The target is bacterial holo-[acyl-carrier-protein] synthase.

Target sequence: MIVGTGVDITEVRRLREAIEKWGDGFLKRVFTEDELERSKERGSLYQHLAGRFAAKEAVFKALGDEKLNWKDVQILNDKMGRPCCRILNGRGRGVEVHVSISHVKNYAVANAIITKKSKCP

Starting minibinder: MSEFDKAAKELLEIMKEHGEDTEKYKKVFKYIKEQGLSQGELMKIFVQFATPEAIEKLTDEDVDEYIKNR

Predicted complex (target, then binder):
């Protein structure tokens, strides 16, 4: 059962400018260490960070939970290269989070769909 | 201390370390909280409107624009 949806568009330039102006303190407030490492490995650093930023915001919109922070939502890739989302620190109990990301040179878009977990498939 | 309050405090500290006058930002962050927006939305607004060229100021009008278009 779908219990929430969210979508977000992030301009790559705005994110780059924020990171360049505010430095590591800002960057580490938003992204987990694993997210930063994976983004740096692929080239086009700011495009990939913008995709993860958009995905996190889409998840916040879909969940509507004021108690989540940016690092509680982790966006990485599975072994097939598809974006996947984990809600960390025990805050995602009872739901599954599905994300999709697309980006072009200047923009990233992401959506999130929240489903209830089945206890007995 | 709520996650909004923690995030707002950390952003203000970062801004102060970079030489910004934080009093106007405190007022806008308070307005964001009063609108019922989350810490995630605080960060999104910060990224969208607190850029070098846009900023002299992040303003309540920028928050209203975010709300209108989210």
């Amino acid at each position: 059962m779908i219990v929430g949806t969210g979508v977000d568009i992030t301009e790559v330039r705005r994110l780059r400018e924020a990171i360049e102006k505010w430095g590591d303190g800002f960057l580490k407030r938003v992204f987990t260490e694993d997210e930063l490492e994976r983004s740096k490995e692929r080239g086009s650093l700011y495009q990939h960070l913008a995709g993860r930023f958009a995905a996190k915001e889409a998840v916040f919109k879909a969940l509507g939970d004021e108690k989540l922070n940016w690092k509680d939502v982790q966006i990485l890739n599975d072994k097939m290269g598809r974006p996947c989302c984990r809600i960390l620190n025990g805050r995602g109990r009872g739901v599954e989070v599905h994300v999709s990301i697309s980006h072009v040179k200047n923009y990233a878009v992401a959506n999130a769909i929240i489903t209830k977990k089945s206890k007995c498939p | 201390m709520s996650e909004f309050d923690k995030a707002a405090k950390e952003l203000l500290e970062i801004m102060k370390e970079h030489g910004e006058d934080t009093e106007k930002y405190k007022k806008v962050f308070k307005y964001i909280k009063e609108q019922g927006l989350s810490q995630g939305e605080l960060m999104k607004i910060f990224v969208q409107f607190a850029t070098p060229e846009a900023i002299e100021k992040l303003t309540d009008e920028d928050v209203d624009e975010y709300i209108k278009n989210r």

All structures and outcomes here come from computation, not from laboratory measurements.

## Trial 1: E10Q + R70Y

With E10Q + R70Y, the binder ranks about the same as the starting design. In its first helix, Q10 still lies against target R29, but a hydrogen bond replaces the salt bridge. At its tail, Y70 makes new hydrogen bonds to target E57 and K61. Gains and losses may offset each other, and neither replacement is kept.

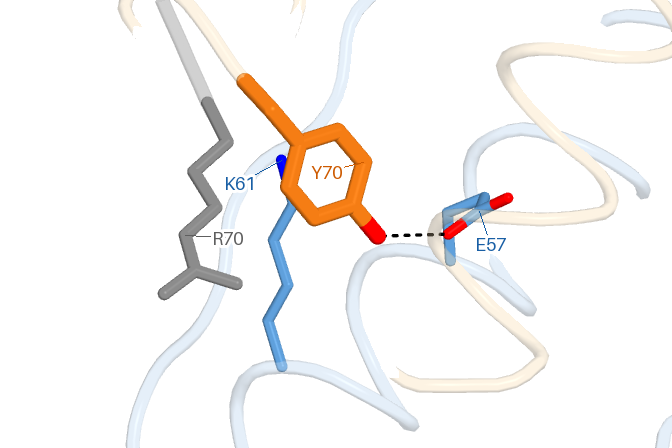
R70Y beside target E57 and K61, with the old side chain in gray, the new one in orange and target residues in blue. In every panel, a dashed line is a polar contact in that particular model; the text counts only contacts that most of the models share.

## Trial 2: I14L

I14L improves the modelled interface. Isoleucine at this first-helix position touches target W22 and G25, and leucine keeps both contacts while also reaching F26. The two side chains are the same size, so leucine's branching probably fits this aromatic patch better. This becomes the best design so far.

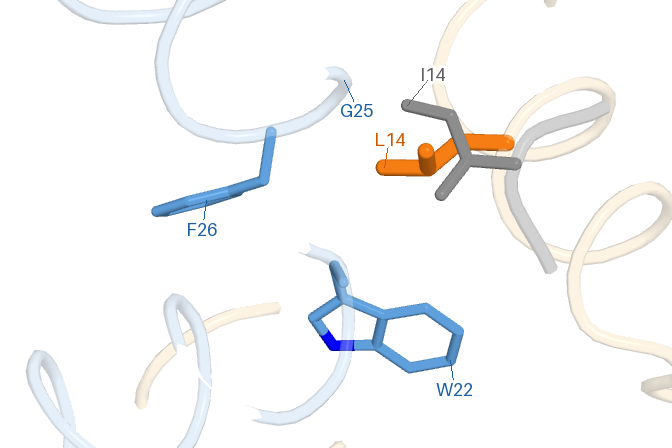
I14L with target W22, G25 and F26.

## Trial 3: H18W + S38V

H18W + S38V ranks lower than the best design so far. Binder W18 keeps histidine's contact with target W22 and adds a hydrogen bond to the K21 backbone, while V38 settles against target G64 and E66. However, binder L14 loses target F26, and binder Q39 loses a hydrogen bond to W70. The new contacts may come at the expense of better ones, and the pair is dropped.

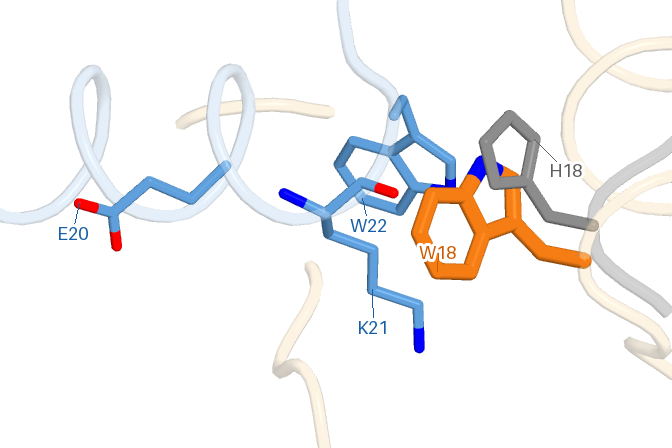
H18W near target E20, K21 and W22.

## Trial 4: A7L

A7L is predicted to be neutral. Alanine in the binder's first helix has no stable target contact, and leucine only grazes target W70. Elsewhere, binder I55 gains contact with target W22, while binder K44 stops resting against E57. These shifts bring no clear advantage, so the design is unchanged.

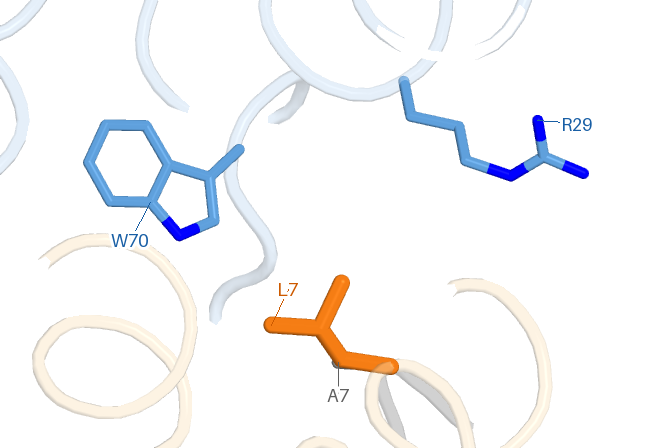
A7L alongside target R29 and W70.

## Trial 5: K44T

The modelled interaction gets weaker with K44T. From the binder's third helix, lysine forms a salt bridge with target D8 and hydrogen bonds to T10 and the I9 backbone. Threonine offers only a hydrogen bond to target E57, and probably lacks the length and charge to engage that strand. K44 stays.

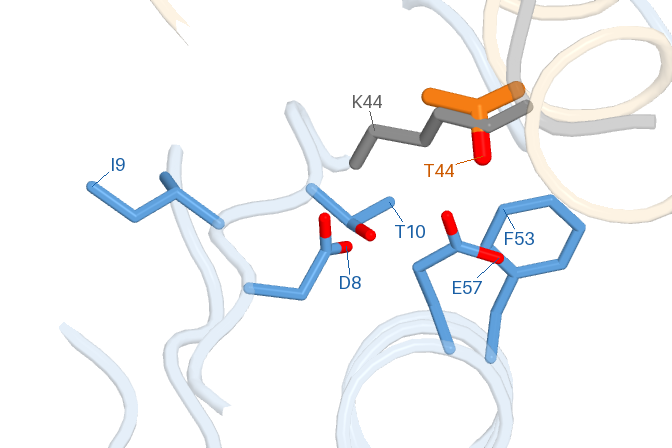
K44T among target D8, I9, T10, F53 and E57.

## Trial 6: E10Y + H18I

Predicted affinity is lower for E10Y + H18I. Binder Y10 remains against target R29 and adds hydrogen bonds to the backbone of G25 and F26, while I18 touches target K21 as well as W22. Between them, binder L14 loses contact with target G25. The first helix may sit less well, though neither replacement can be blamed alone. Both are discarded.

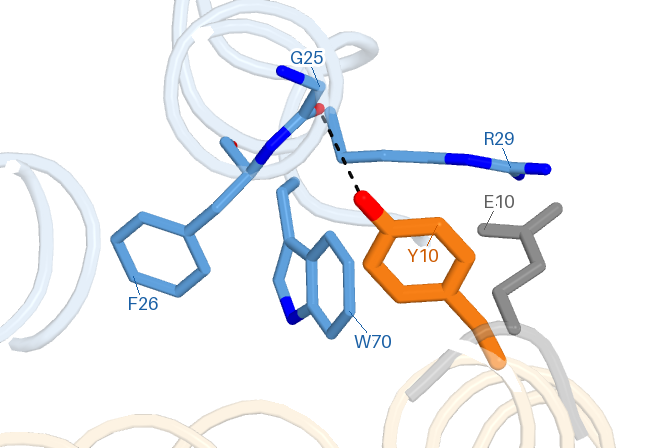
E10Y with target G25, F26, R29 and W70.

## Trial 7: K44N

K44N is predicted to be deleterious. Asparagine hydrogen bonds to target D8 and stays against E57, but gives up the salt bridge and the bonds to target I9 and T10. As with threonine, a short, neutral side chain seems a poor substitute for a long, positive one, and lysine is retained.

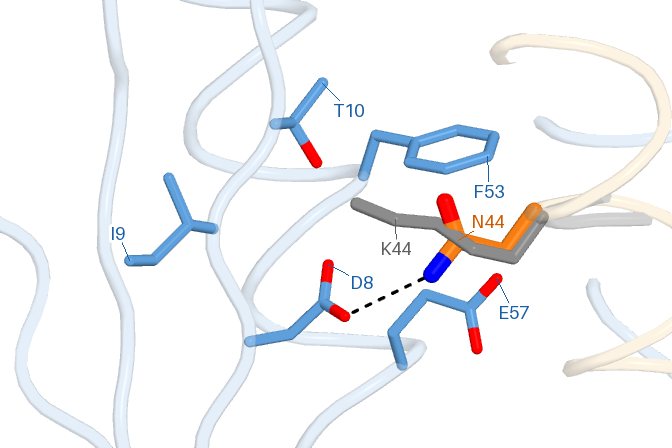
K44N among target D8, I9, T10, F53 and E57.

## Trial 8: E10K + E20R

E10K + E20R ranks far lower and is set aside. The binder can no longer be placed reliably on the target, so there are no new contacts to interpret. Beforehand, binder E10 lies against target R29 and binder E20 forms a salt bridge with target K21. Both replacements put positive charge near positive partners, making repulsion a plausible cause.

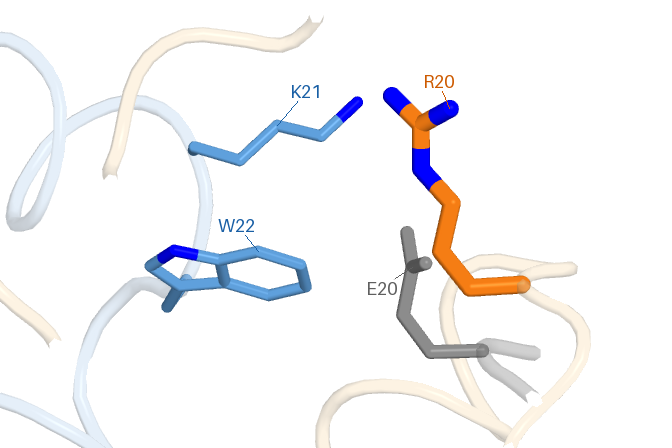
E20R beside target K21 and W22.

## Trial 9: Y25L + S38T

The modelled interaction gets stronger with Y25L + S38T. Position 25, in the binder's second helix, has no lasting target contact before or after, and T38 merely brushes target E66, as serine does. Nearby, binder Q39 trades a hydrogen bond to target W70 for one to the E66 backbone. The contacts do not clearly explain the gain, but both replacements join I14L in the best design so far.

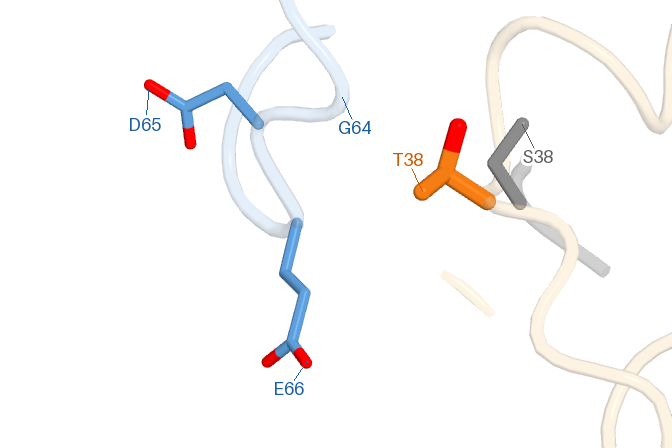
S38T next to target G64, D65 and E66.

## Trial 10: L14Y + E20D

With L14Y + E20D, the modelled interface deteriorates sharply, and no trustworthy arrangement of the complex emerges. Tyrosine may be too bulky for leucine's place against target W22, G25 and F26. Aspartate keeps the negative charge facing target K21 but shortens its reach. Either could contribute, and neither is carried forward.

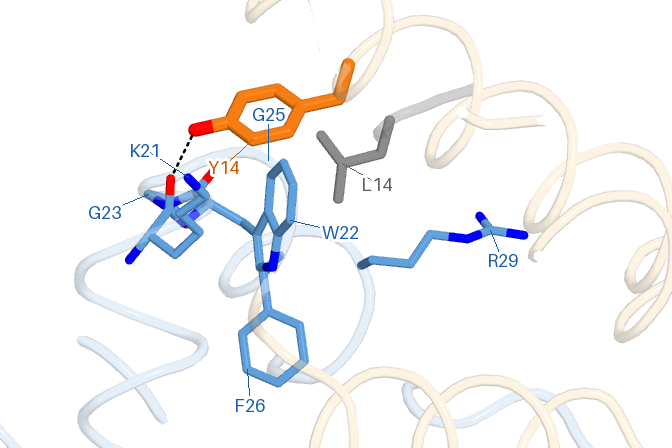
L14Y with target K21, W22, G23, G25, F26 and R29.

## Trial 11: E41D

E41D leaves the ranking essentially unchanged. Both acidic side chains only skim target E57 from the binder's third helix, so shortening this one probably changes little. Binder K44 regains a hydrogen bond to target T10, while binder Q39 loses its bond to the E66 backbone. E41 remains.

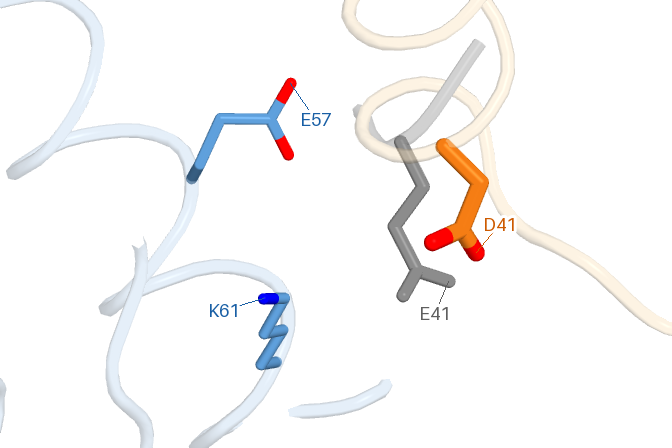
E41D near target E57 and K61.

## Trial 12: A7L

A7L, now made in the design carrying Y25L + S38T, ranks higher and is kept. Leucine again makes only glancing contact with target W70, where alanine has none, and binder K44 again loses contact with target E57. This does little to explain the gain. Since the same replacement is neutral in trial 4, its value may depend on the rest of the binder.

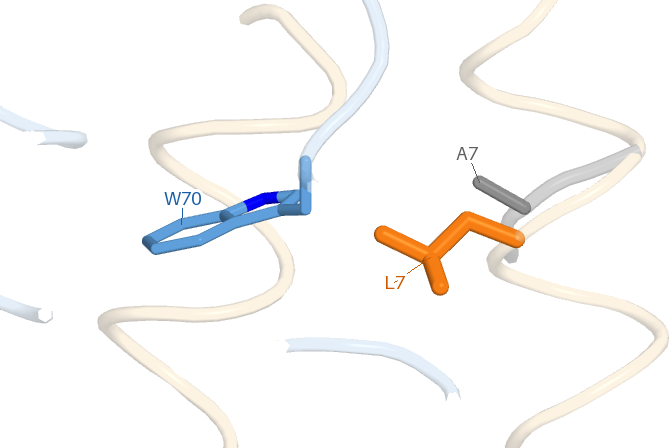
A7L beside target W70.

## Trial 13: L14W + G40I

Predicted affinity is far lower with L14W + G40I. Binder W14 contacts target K21 and W22, giving up leucine's hold on G25 and F26. In the third helix, I40 presses against target F60, N69 and W70, where glycine makes little contact. Binder E20 also loses its salt bridge to target K21. Extra bulk at either position may unseat the binder, and the pair is rejected.

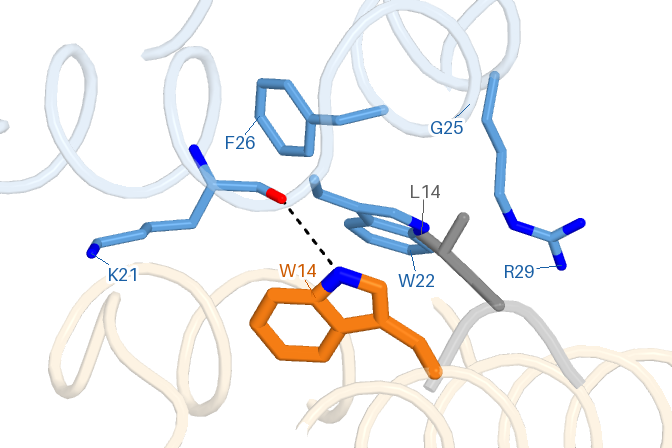
L14W with target K21, W22, G25, F26 and R29.

## Trial 14: E20D + Q39Y

E20D + Q39Y is predicted to be strongly deleterious. Binder D20 preserves the salt bridge to target K21 and the contact with W22. Binder Y39 lies against target L68, N69 and W70, but lacks glutamine's hydrogen bonds to L68 and W70. Losing those bonds is a plausible cause, although E20D is never tested alone and could share the blame. Neither is kept.

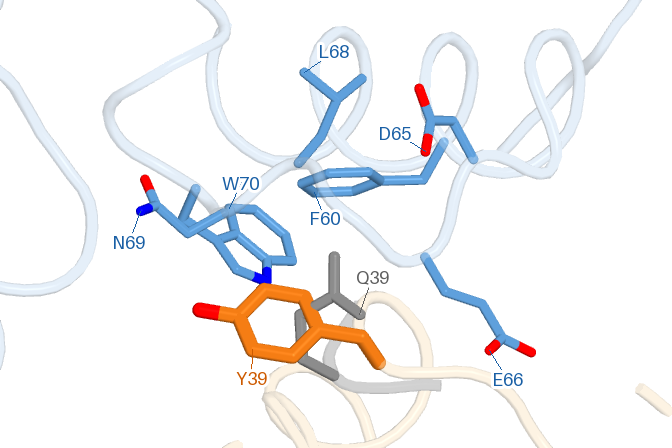
Q39Y among target F60, D65, E66, L68, N69 and W70.

## Trial 15: E3Q

E3Q ranks about level with the best design so far. Near the start of the binder's first helix, glutamine rests against target K67 just as glutamate does. Neither forms a salt bridge there, which may be why the charge is dispensable. The design keeps E3.

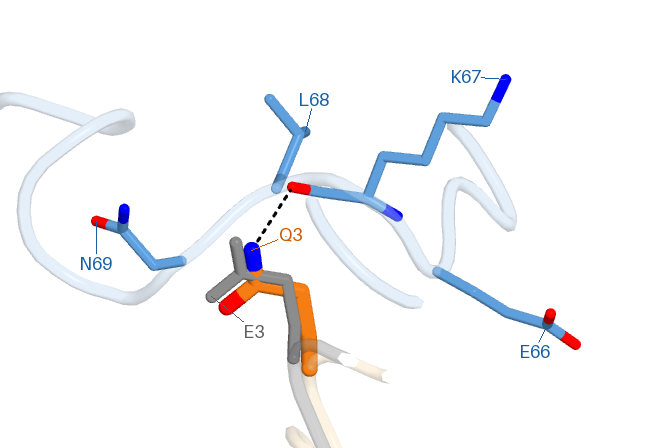
E3Q next to target E66, K67, L68 and N69.

## Trial 16: E20V + I32M

The modelled interface improves with E20V + I32M. In the loop after the binder's first helix, V20 gives up the salt bridge to target K21 but stays against W22, whose ring may suit a nonpolar neighbor. Position 32, in the second helix, has no stable target contact with either side chain. Binder A50 and T51 gain contacts with target R14 and K21, respectively. The credit cannot be divided, and both replacements are carried forward.

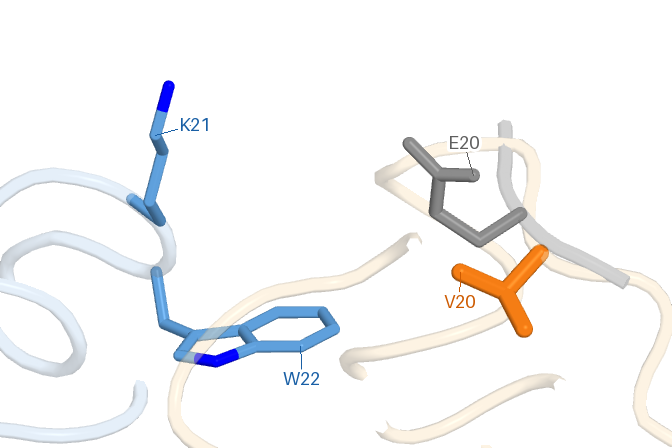
E20V beside target K21 and W22.

## Trial 17: E41Y

E41Y makes the modelled interaction much weaker and is not kept. Like glutamate, tyrosine hardly meets target E57, so local contacts do not explain the drop. Farther along the binder, A50, T51 and P52 lose their respective contacts with target R14, K21 and W22, suggesting that the large ring alters how the binder sits.

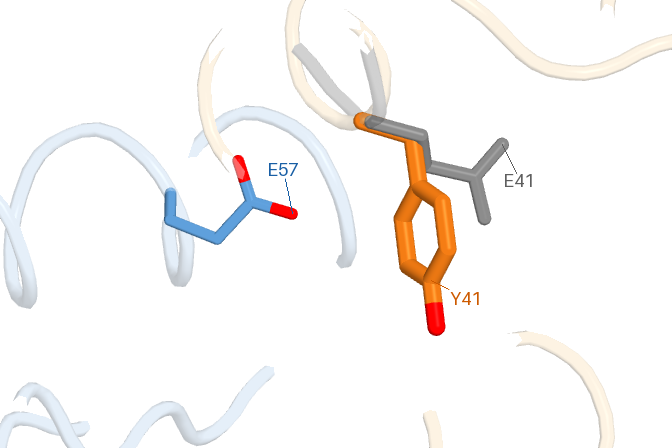
E41Y near target E57.

## What this target wants from a binder

The best design overall carries A7L + I14L + E20V + Y25L + I32M + S38T. It ranks far higher than the start, and its interface is predicted with confidence.

Final sequence: MSEFDKLAKELLELMKEHGVDTEKLKKVFKYMKEQGLTQGELMKIFVQFATPEAIEKLTDEDVDEYIKNR

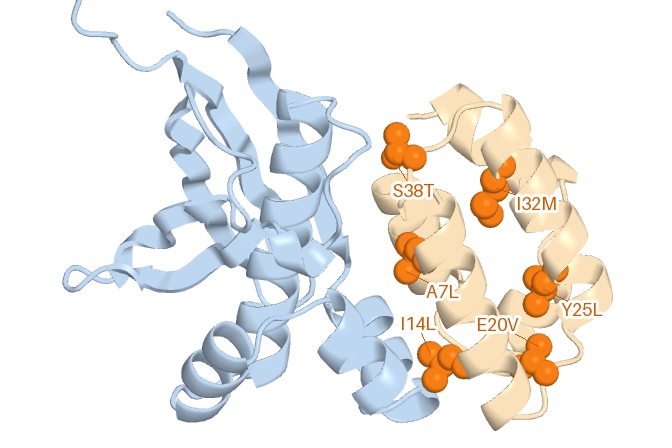
The final complex, with the target in pale blue, the binder in pale orange and side chains that differ from the start as orange spheres.

The predictions favor closely fitted, mostly nonpolar side chains around target W22 and F26. Leucine is the best residue tried at binder position 14, and binder M15, H18, V20, F46, P52 and I55 also gather around W22. From the third helix, M43 and V47 extend this surface over target F26 and F53, though neither is varied here.

Polar contacts flank that patch. Binder position 44 favors a long, positive lysine that reaches target D8 and the I9 backbone. The best design also keeps Q39 for hydrogen bonds to target L68 and W70, and an acidic E10 facing target R29. Positions with little direct contact deserve attention too, since Y25L + S38T and then A7L raise predicted affinity.

The predictions argue against short, neutral side chains at binder position 44 and tyrosine at 41. With less certainty, because the replacements come in pairs, they also disfavor large aromatics at 14 and 39, replacing H18, added bulk at 40, aspartate at 20, and positive charges facing target K21 and R29.